The target is large ribosomal subunit protein eL30, from Archaea.

Target sequence: MDLNREIRQAVTTGKVILGPEKSLKSLKLGHAKSVILALNCSEAVRADIEHYAKLAGIPIHFYQGDSAELGLACGKPFLVSVMTVLDPGSSNILNIGGT

Starting nanobody, numbered sequentially along its chain: QVQLVESGGGLVQPGGSLRLSCAASGFTSSEFLKLVMGWFRQAPGQGLEAVAAIIVGDGRTYYADSVKGRFTISRDNSKNTLYLQMNSLRAEDTAVYYCAAGDAEGTDFQDEDEYWGQGTLVTVSS

Here is the predicted structure of the unmutated complex.
């Protein structure tokens, strides 16, 4: 799986949330299907995301790059420390790790 | 009002060089320092490809593998201007190049928090 291609497909054809605050809301509301974290995601944000993802029963995956690299993978000119997938669209983004 | 304007595109032979500029207006100096800026390109019939990015405030840079060692992104904070130095150009670098900017310090981003230029054409041909 080319994760960068699947990320771009999810952003362009699906529904994703970029940013920790809106991501936490989607986890609390039960709308999220998975979460991707950049390697340099802050410990405070990571702890909150882990807490609510566990309560919602959804997987967390770590992108093998920092938030600037994840932002570029999303096709965005800003830092993305948290990417939450609501709808994968035509991507295979929900199959990270063979699920 | 915020505006990004690219310049410096043109026709160049393979192996040649070009320097692209992106003038960012409508930002205060402190706002400019809070940006992530980058260059994106789109070749005919293809999707948009990220080329390079810079965190304006601290100068960290990021490059696509296809351009590493050939392209250099930089900025001049006194002019609110982003640059892309393109060396050793190849035919496959032919594309419209877009300058883009977003807020590096925000915790949540919306579409209105990103800015795009109209593009400058680079053609690499003998």
């Amino acid at each position: 799986m080319d994760l960068n291609r699947e990320i771009r497909q999810a952003v362009t054809t699906g529904k994703v949330i970029l940013g920790p605050e809106k991501s936490l809301k989607s986890l609390k509301l039960g709308h999220a299907k998975s979460v991707i974290l950049a390697l340099n995601c802050s410990e405070a944000v990571r702890a909150d995301i882990e807490h609510y993802a566990k309560l919602a029963g959804i997987p967390i995956h770590f992108y093998q790059g920092d938030s600037a690299e994840l932002g570029l993978a999303c096709g965005k000119p800003f830092l993305v420390s948290v990417m939450t997938v609501l709808d994968p669209g035509s991507s295979n983004i929900l199959n990270i790790g063979g699920t | 009002q915020v505006q990004l304007v690219e310049s410096g595109g043109g026709l160049v032979q393979p192996g040649g060089s070009l320097r692209l500029s992106c003038a960012a207006s409508g930002f205060t100096s402190s706002e400019f320092l809070k940006l992530v800026m980058g260059w994106f390109r789109q070749a005919p019939g293809q999707g948009l490809e990220a080329v390079a990015a810079i965190i304006v405030g601290d100068g960290r840079t990021y490059y696509a593998d296809s351009v590493k060692g050939r392209f250099t992104i930089s900025r001049d904070n006194s002019k609110n201007t982003l640059y892309l130095q393109m060396n050793s150009l190849r035919a496959e670098d032919t594309a419209v190049y877009y300058c883009a900017a977003g807020d590096a310090e925000g915790t949540d981003f919306q579409d209105e928090d990103e800015y795009w230029g109209q593009g400058t054409l680079v053609t690499v041909s003998s």

All structures and outcomes here are predictions from a structural model, and none has been verified by measurement.

Step 1. What happens when the binder's CDR3 loop takes G to K at position 102, A to V at position 104 and D to H at position 108?

Prediction: The variant ranks far lower, so the starting sequence remains the working design. Binder G102 originally makes a backbone hydrogen bond with target P77, binder D108 hydrogen-bonds to the backbone of target E21 and K22, and binder A104 grazes target L79. The variant cannot be placed reliably, and no single replacement can be blamed.

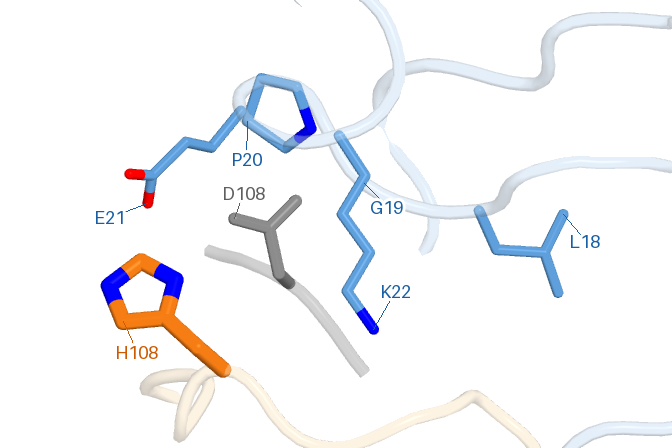
D to H at position 108, overlaid on the earlier pose, with the old side chain gray, the new one orange and target L18, G19, P20, E21 and K22 blue. Throughout, dashed lines are the polar contacts of just the one model drawn; the text counts only contacts that most of the models share.

Step 2. How does CDR3 fare with D to P at position 103, T to G at position 107 and F to V at position 109?

Prediction: This variant is far superior by the score and becomes the working design. Binder V109 rests against target F78, as the phenylalanine did. Binder P103 brushes target P77, F78 and L79, where aspartate brushed only F78, and position 107 stays at the fringe of target G19 and P20. Framework W116 of the binder also gains contact with target P77. This step alone cannot divide the credit.

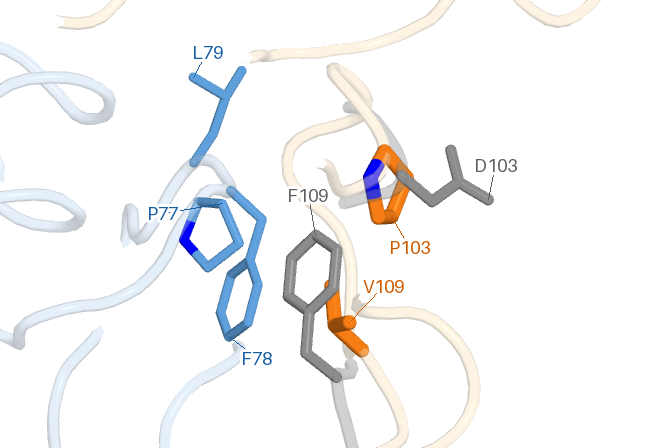
F to V at position 109 and D to P at position 103, with target P77, F78 and L79.

Step 3. What follows from A to L at position 101, G to A at position 102 and V to I at position 109?

Prediction: The calculation strongly disfavors the combination, which is dropped. In the working design, these CDR3 residues meet the target loop at P77 and F78. Each replacement adds bulk, so crowding is plausible, but there is no dependable pose to confirm it.

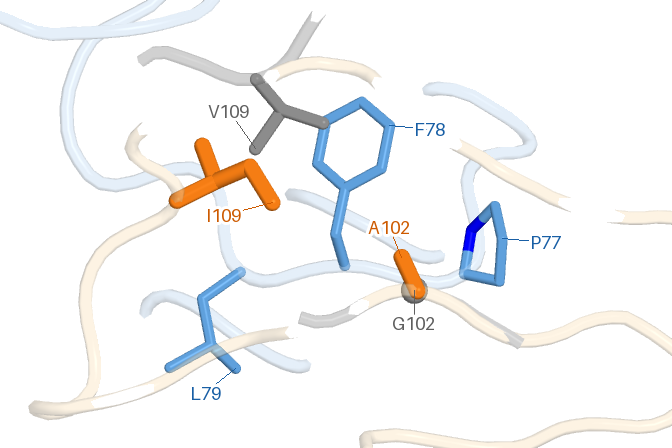
V to I at position 109 and G to A at position 102, overlaid on the earlier pose beside target P77, F78 and L79.

Step 4. What does G to Y at position 102 do alone?

Prediction: The variant is much less likely to bind, by the model, and glycine stays. Binder G102 lies close enough to target P77 for their backbones to hydrogen-bond. With tyrosine, the binder's placement becomes uncertain, suggesting that this close approach leaves too little room for an aromatic ring.

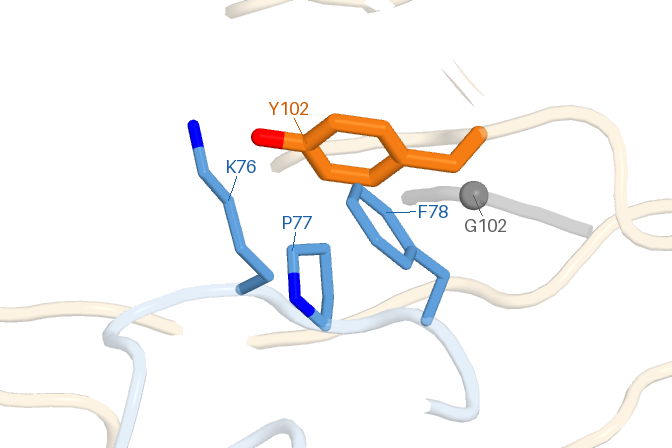
G to Y at position 102, with target K76, P77 and F78.

Step 5. What is the effect of E to W at position 105, in CDR3?

Prediction: The variant ranks higher, and W105 joins the working design. Both side chains only skim target L79, so the contacts do not explain the gain. Trading a negative charge for an aromatic surface may suit the neighborhood of this nonpolar target loop.

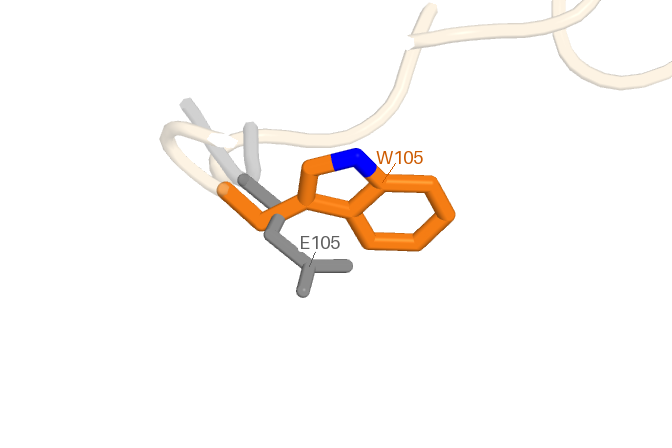
E to W at position 105, with no target residue near enough to be drawn.

Step 6. How does the design respond to V to F at position 109, which restores the starting residue?

Prediction: There is a large predicted loss, so V109 is retained. Either side chain sits against target F78, but this single replacement shows that the choice matters. Compact valine may fit there more comfortably than a second aromatic ring. A larger hydrophobic residue does not automatically pack better.

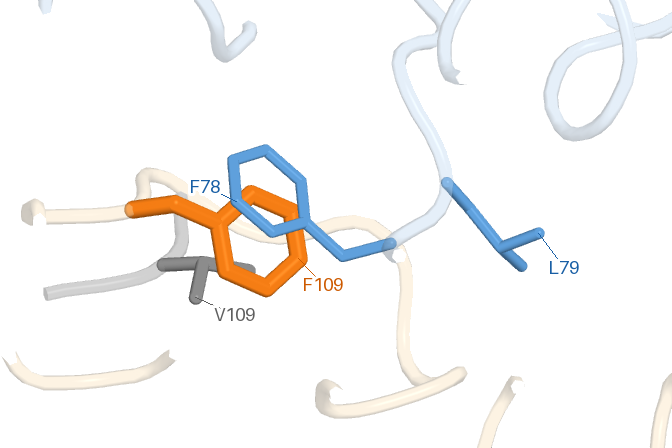
V to F at position 109, with target F78 and L79.

Step 7. What comes of A to H at position 53, V to I at position 109 and E to D at position 114?

Prediction: The result is far inferior by the score and is set aside. Beforehand, binder A53 in CDR2 contacts L72 on a target helix, binder V109 meets target F78, and binder E114 in CDR3 forms a salt bridge with target K76. Histidine might crowd the leucine, and the shorter aspartate might struggle to reach the lysine. Without a trustworthy pose, both ideas remain conjecture.

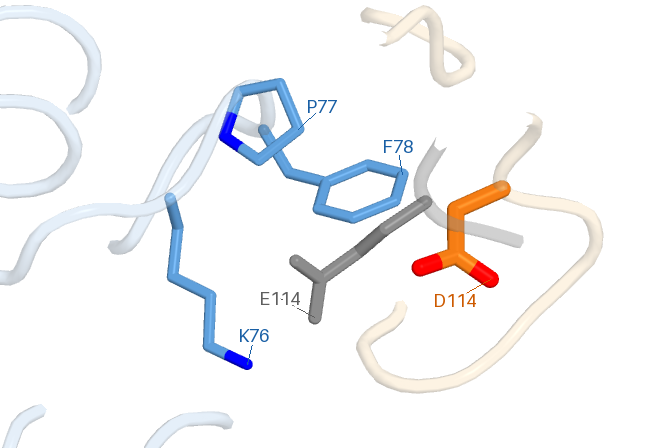
E to D at position 114, with target K76, P77 and F78.

Step 8. Where does a variant stand with I to L at position 55, P to A at position 103 and V to I at position 109?

Prediction: It ranks far lower and is not kept. Position 55 in CDR2 still grazes target A68 and L79, while position 103 loses its light touch on L79. Binder I109 reaches target V80 as well as F78, and binder A104 gains contact with target L79. However, binder D108 loses its contact with target G19 and its hydrogen bonds to the E21 and K22 backbone. The added packing may come at the expense of that polar anchor.

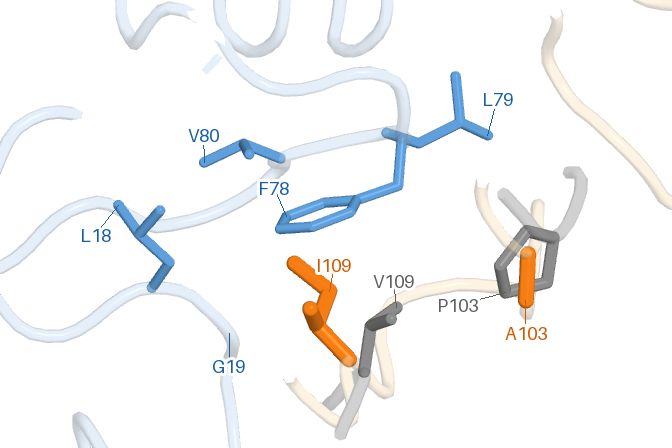
V to I at position 109 and P to A at position 103, with target L18, G19, F78, L79 and V80.

Step 9. What about P to D at position 103, another return to the starting residue?

Prediction: The calculation strongly disfavors it, and proline stays. Binder P103 lightly touches target F78 and L79, whereas aspartate touches only F78. So small a contact change hardly accounts for the result. Proline restricts the backbone and may hold CDR3 in a useful shape, while a charge may be unwelcome beside these nonpolar residues.

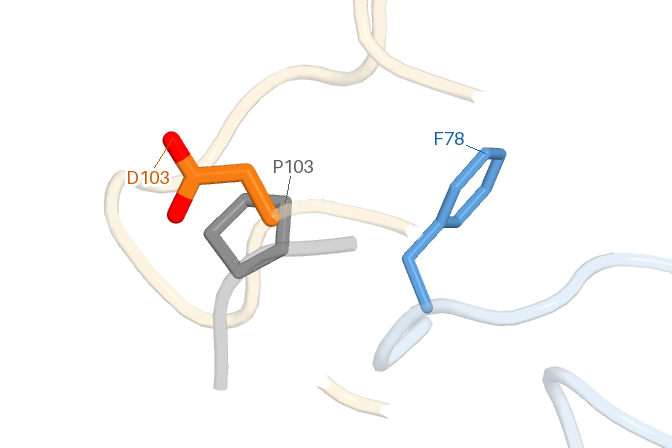
P to D at position 103, with target F78.

Step 10. What happens when D to N at position 108 removes a negative charge near target E21?

Prediction: The variant is much less likely to bind, by the model, so D108 remains. Despite the nearby like charge, the aspartate lies against target G19, E21 and K22 and hydrogen-bonds to the backbone of the latter two. Asparagine keeps only the packing against E21, and binder Q110 loses a hydrogen bond to target K22. Backbone NH groups at the start of a helix often welcome a carboxylate, which probably outweighs the repulsion here.

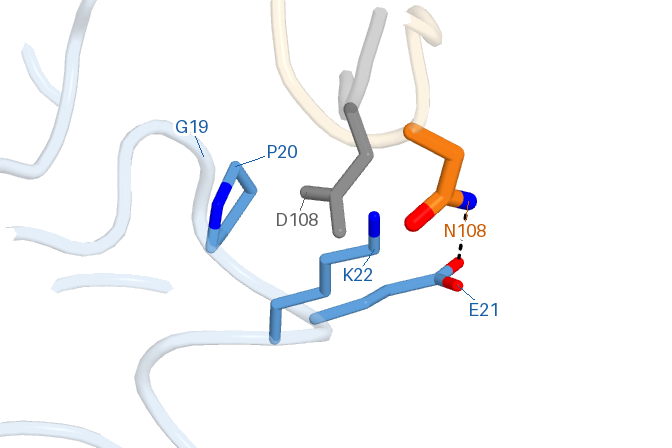
D to N at position 108, with target G19, P20, E21 and K22.

Step 11. How do Y to D at position 62, A to I at position 101 and G to A at position 102 fare together?

Prediction: They bring a large predicted loss and are discarded. Binder Y62 in CDR2 hydrogen-bonds to target D66 and spreads across A68, E69 and L72. Aspartate would remove that broad surface and put a negative charge near two acidic residues. The other replacements add bulk near target P77, however, and no reliable pose emerges to help locate the cause.

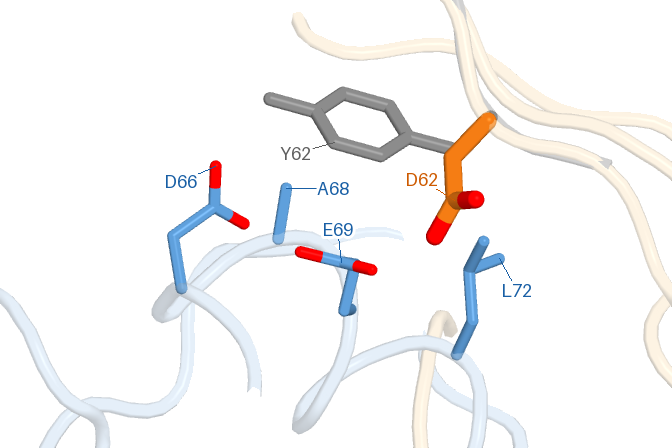
Y to D at position 62, overlaid on the earlier pose beside target D66, A68, E69 and L72.

Step 12. What does adding a methyl group, G to A at position 107, do?

Prediction: The variant is far inferior by the score, and glycine is kept. Binder G107 just reaches target P20, while alanine makes no consistent target contact. Losing so faint a contact explains little, and an effect on the loop beside binder D108 is only a possibility.

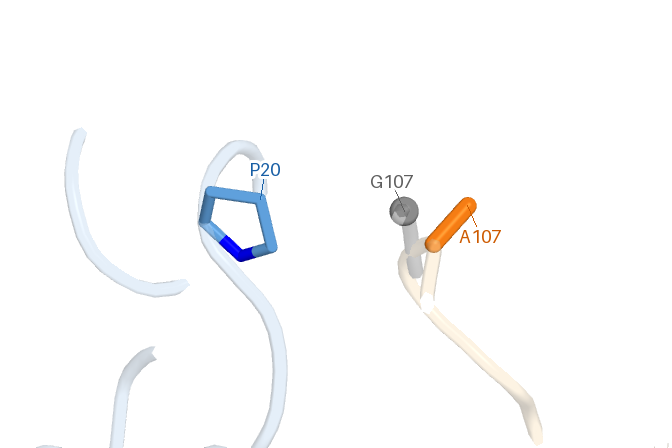
G to A at position 107, with target P20.

Step 13. What results from V to M at position 36, in CDR1?

Prediction: The calculation favors methionine, which enters the working design. Valine contacts target P77, F78 and L79, all in one loop. Methionine gives up L79 but keeps the other two and reaches A68 and L72 on the target helix. Its longer, flexible, nonpolar side chain appears to join the two hydrophobic patches.

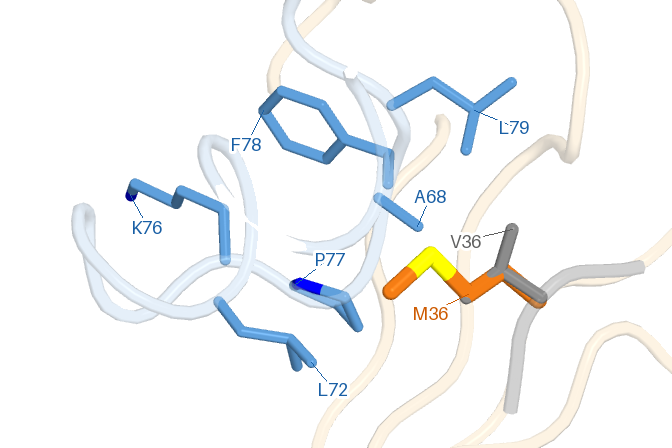
V to M at position 36, with target A68, L72, K76, P77, F78 and L79.

Step 14. How does G to A at position 102 fare by itself?

Prediction: It ranks about level with the working design, which keeps glycine. The backbone hydrogen bond to target P77 gives way to packing against P77 and F78, perhaps an even trade. Alanine therefore need not have caused the losses in steps 3 and 11, although those variants also lacked binder M36.

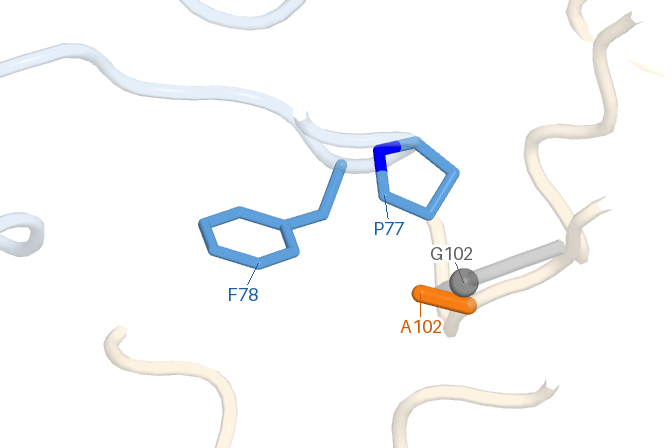
G to A at position 102, with target P77 and F78.

Step 15. And what of G to M at position 102?

Prediction: This variant ranks far lower, so glycine again stays. Methionine contacts target F78, but the backbone bond to P77 disappears. Binder framework residues F40 and A50 also come away from target L72, while binder R60 gains a salt bridge with target D66. The long side chain seems to shift the whole binder, consistent with a site that has room for alanine but not tyrosine.

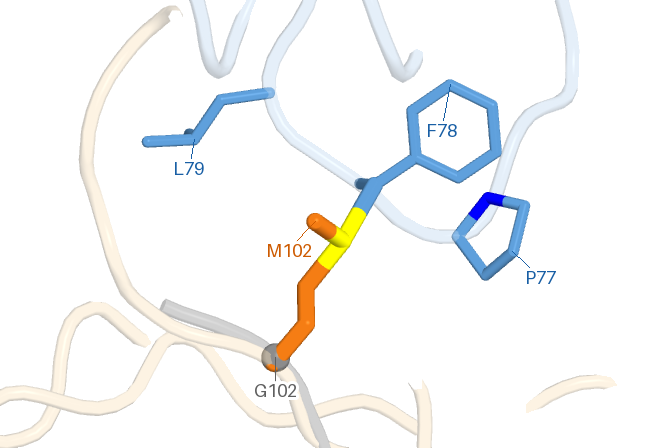
G to M at position 102, with the old binder overlaid on the new pose beside target P77, F78 and L79.

Step 16. What is the outcome of Q to Y at position 110, in CDR3?

Prediction: The two designs are roughly equal by the score, and glutamine remains. Tyrosine lies against target K22, which glutamine only grazes. Backbone hydrogen bonds also appear from binder L48 to target R8 and from binder V109 to target K22. Extra contacts evidently do not guarantee a predicted gain.

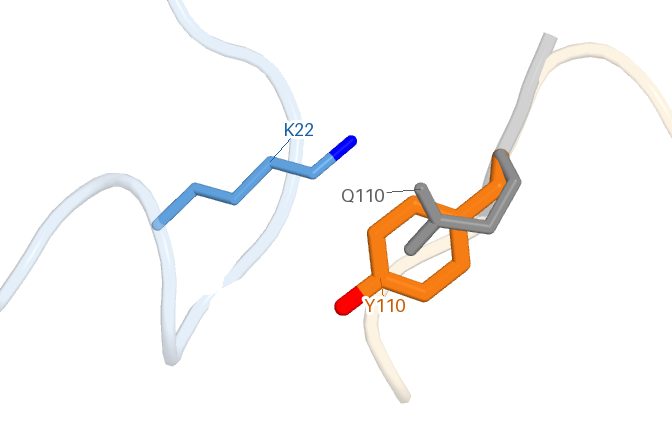
Q to Y at position 110, with target K22.

Step 17. What happens with I to D at position 55, V to W at position 109 and E to Q at position 114?

Prediction: The variant is less likely to bind, by the model, and is not adopted. Binder position 55 loses its faint contacts with target A68 and L79, while binder W109 still meets target F78. Neutral Q114 retains its packing but loses the salt bridge to target K76, which pairs with binder D111 instead. Binder M36 loses target A68, L72 and F78. These losses may outweigh new contacts at target R8 and K22, though no replacement can be singled out.

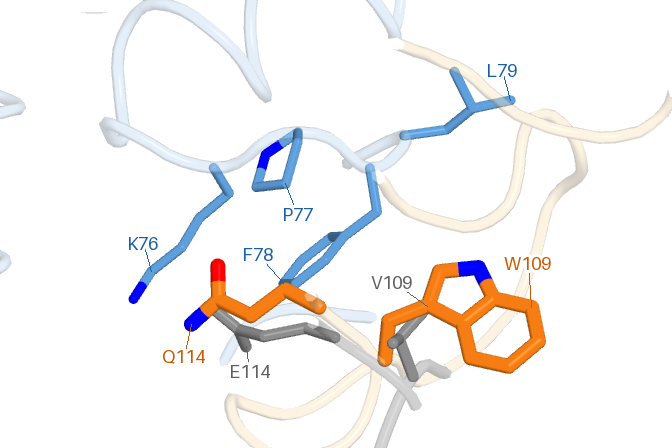
E to Q at position 114 and V to W at position 109, with target K76, P77, F78 and L79.

Step 18. How does G to N at position 107 compare with the working design?

Prediction: The ranking is essentially unchanged, and glycine stays. Both residues only brush target P20. Since asparagine is larger than alanine, size alone cannot explain step 12. Glycine and asparagine both adopt backbone angles that alanine finds costly, so the loop may need such a turn here.

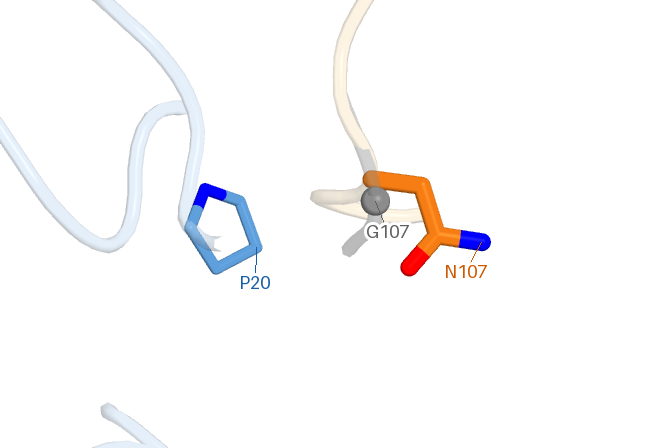
G to N at position 107, with target P20.

The best design overall is the one from step 13, which ranks far higher than the start and has a confidently predicted interface. It carries M36, P103, W105, G107 and V109.

Final sequence: QVQLVESGGGLVQPGGSLRLSCAASGFTSSEFLKLMMGWFRQAPGQGLEAVAAIIVGDGRTYYADSVKGRFTISRDNSKNTLYLQMNSLRAEDTAVYYCAAGPAWGGDVQDEDEYWGQGTLVTVSS

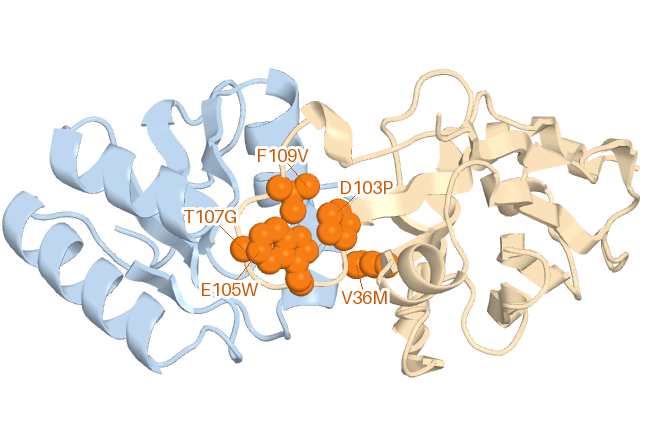
The whole final complex, with the target pale blue, the binder pale orange and the side chains that differ from the start as orange spheres.

The predictions favor a binder that covers the target's nonpolar surface at A68, L72, P77 and F78. Flexible methionine at binder position 36 spans that surface, and compact valine at 109 suits F78. Binder F40, A50, A53, A100 and W116 add packing, although their individual contributions are untested.

Around this core, the predictions favor aspartate at binder position 108, bonded to the backbone of target E21 and K22. Binder Y62 hydrogen-bonds to target D66, and binder E114 pairs with target K76; both look worth keeping, though they are only replaced in combinations. CDR3 residues with little contact matter too: the model prefers proline to aspartate at 103, tryptophan to glutamate at 105, and glycine or asparagine at 107. Position 102 calls for glycine or alanine.

By the same predictions, the binder should avoid bulk at 102, alanine at 107, asparagine at 108 and phenylalanine at 109.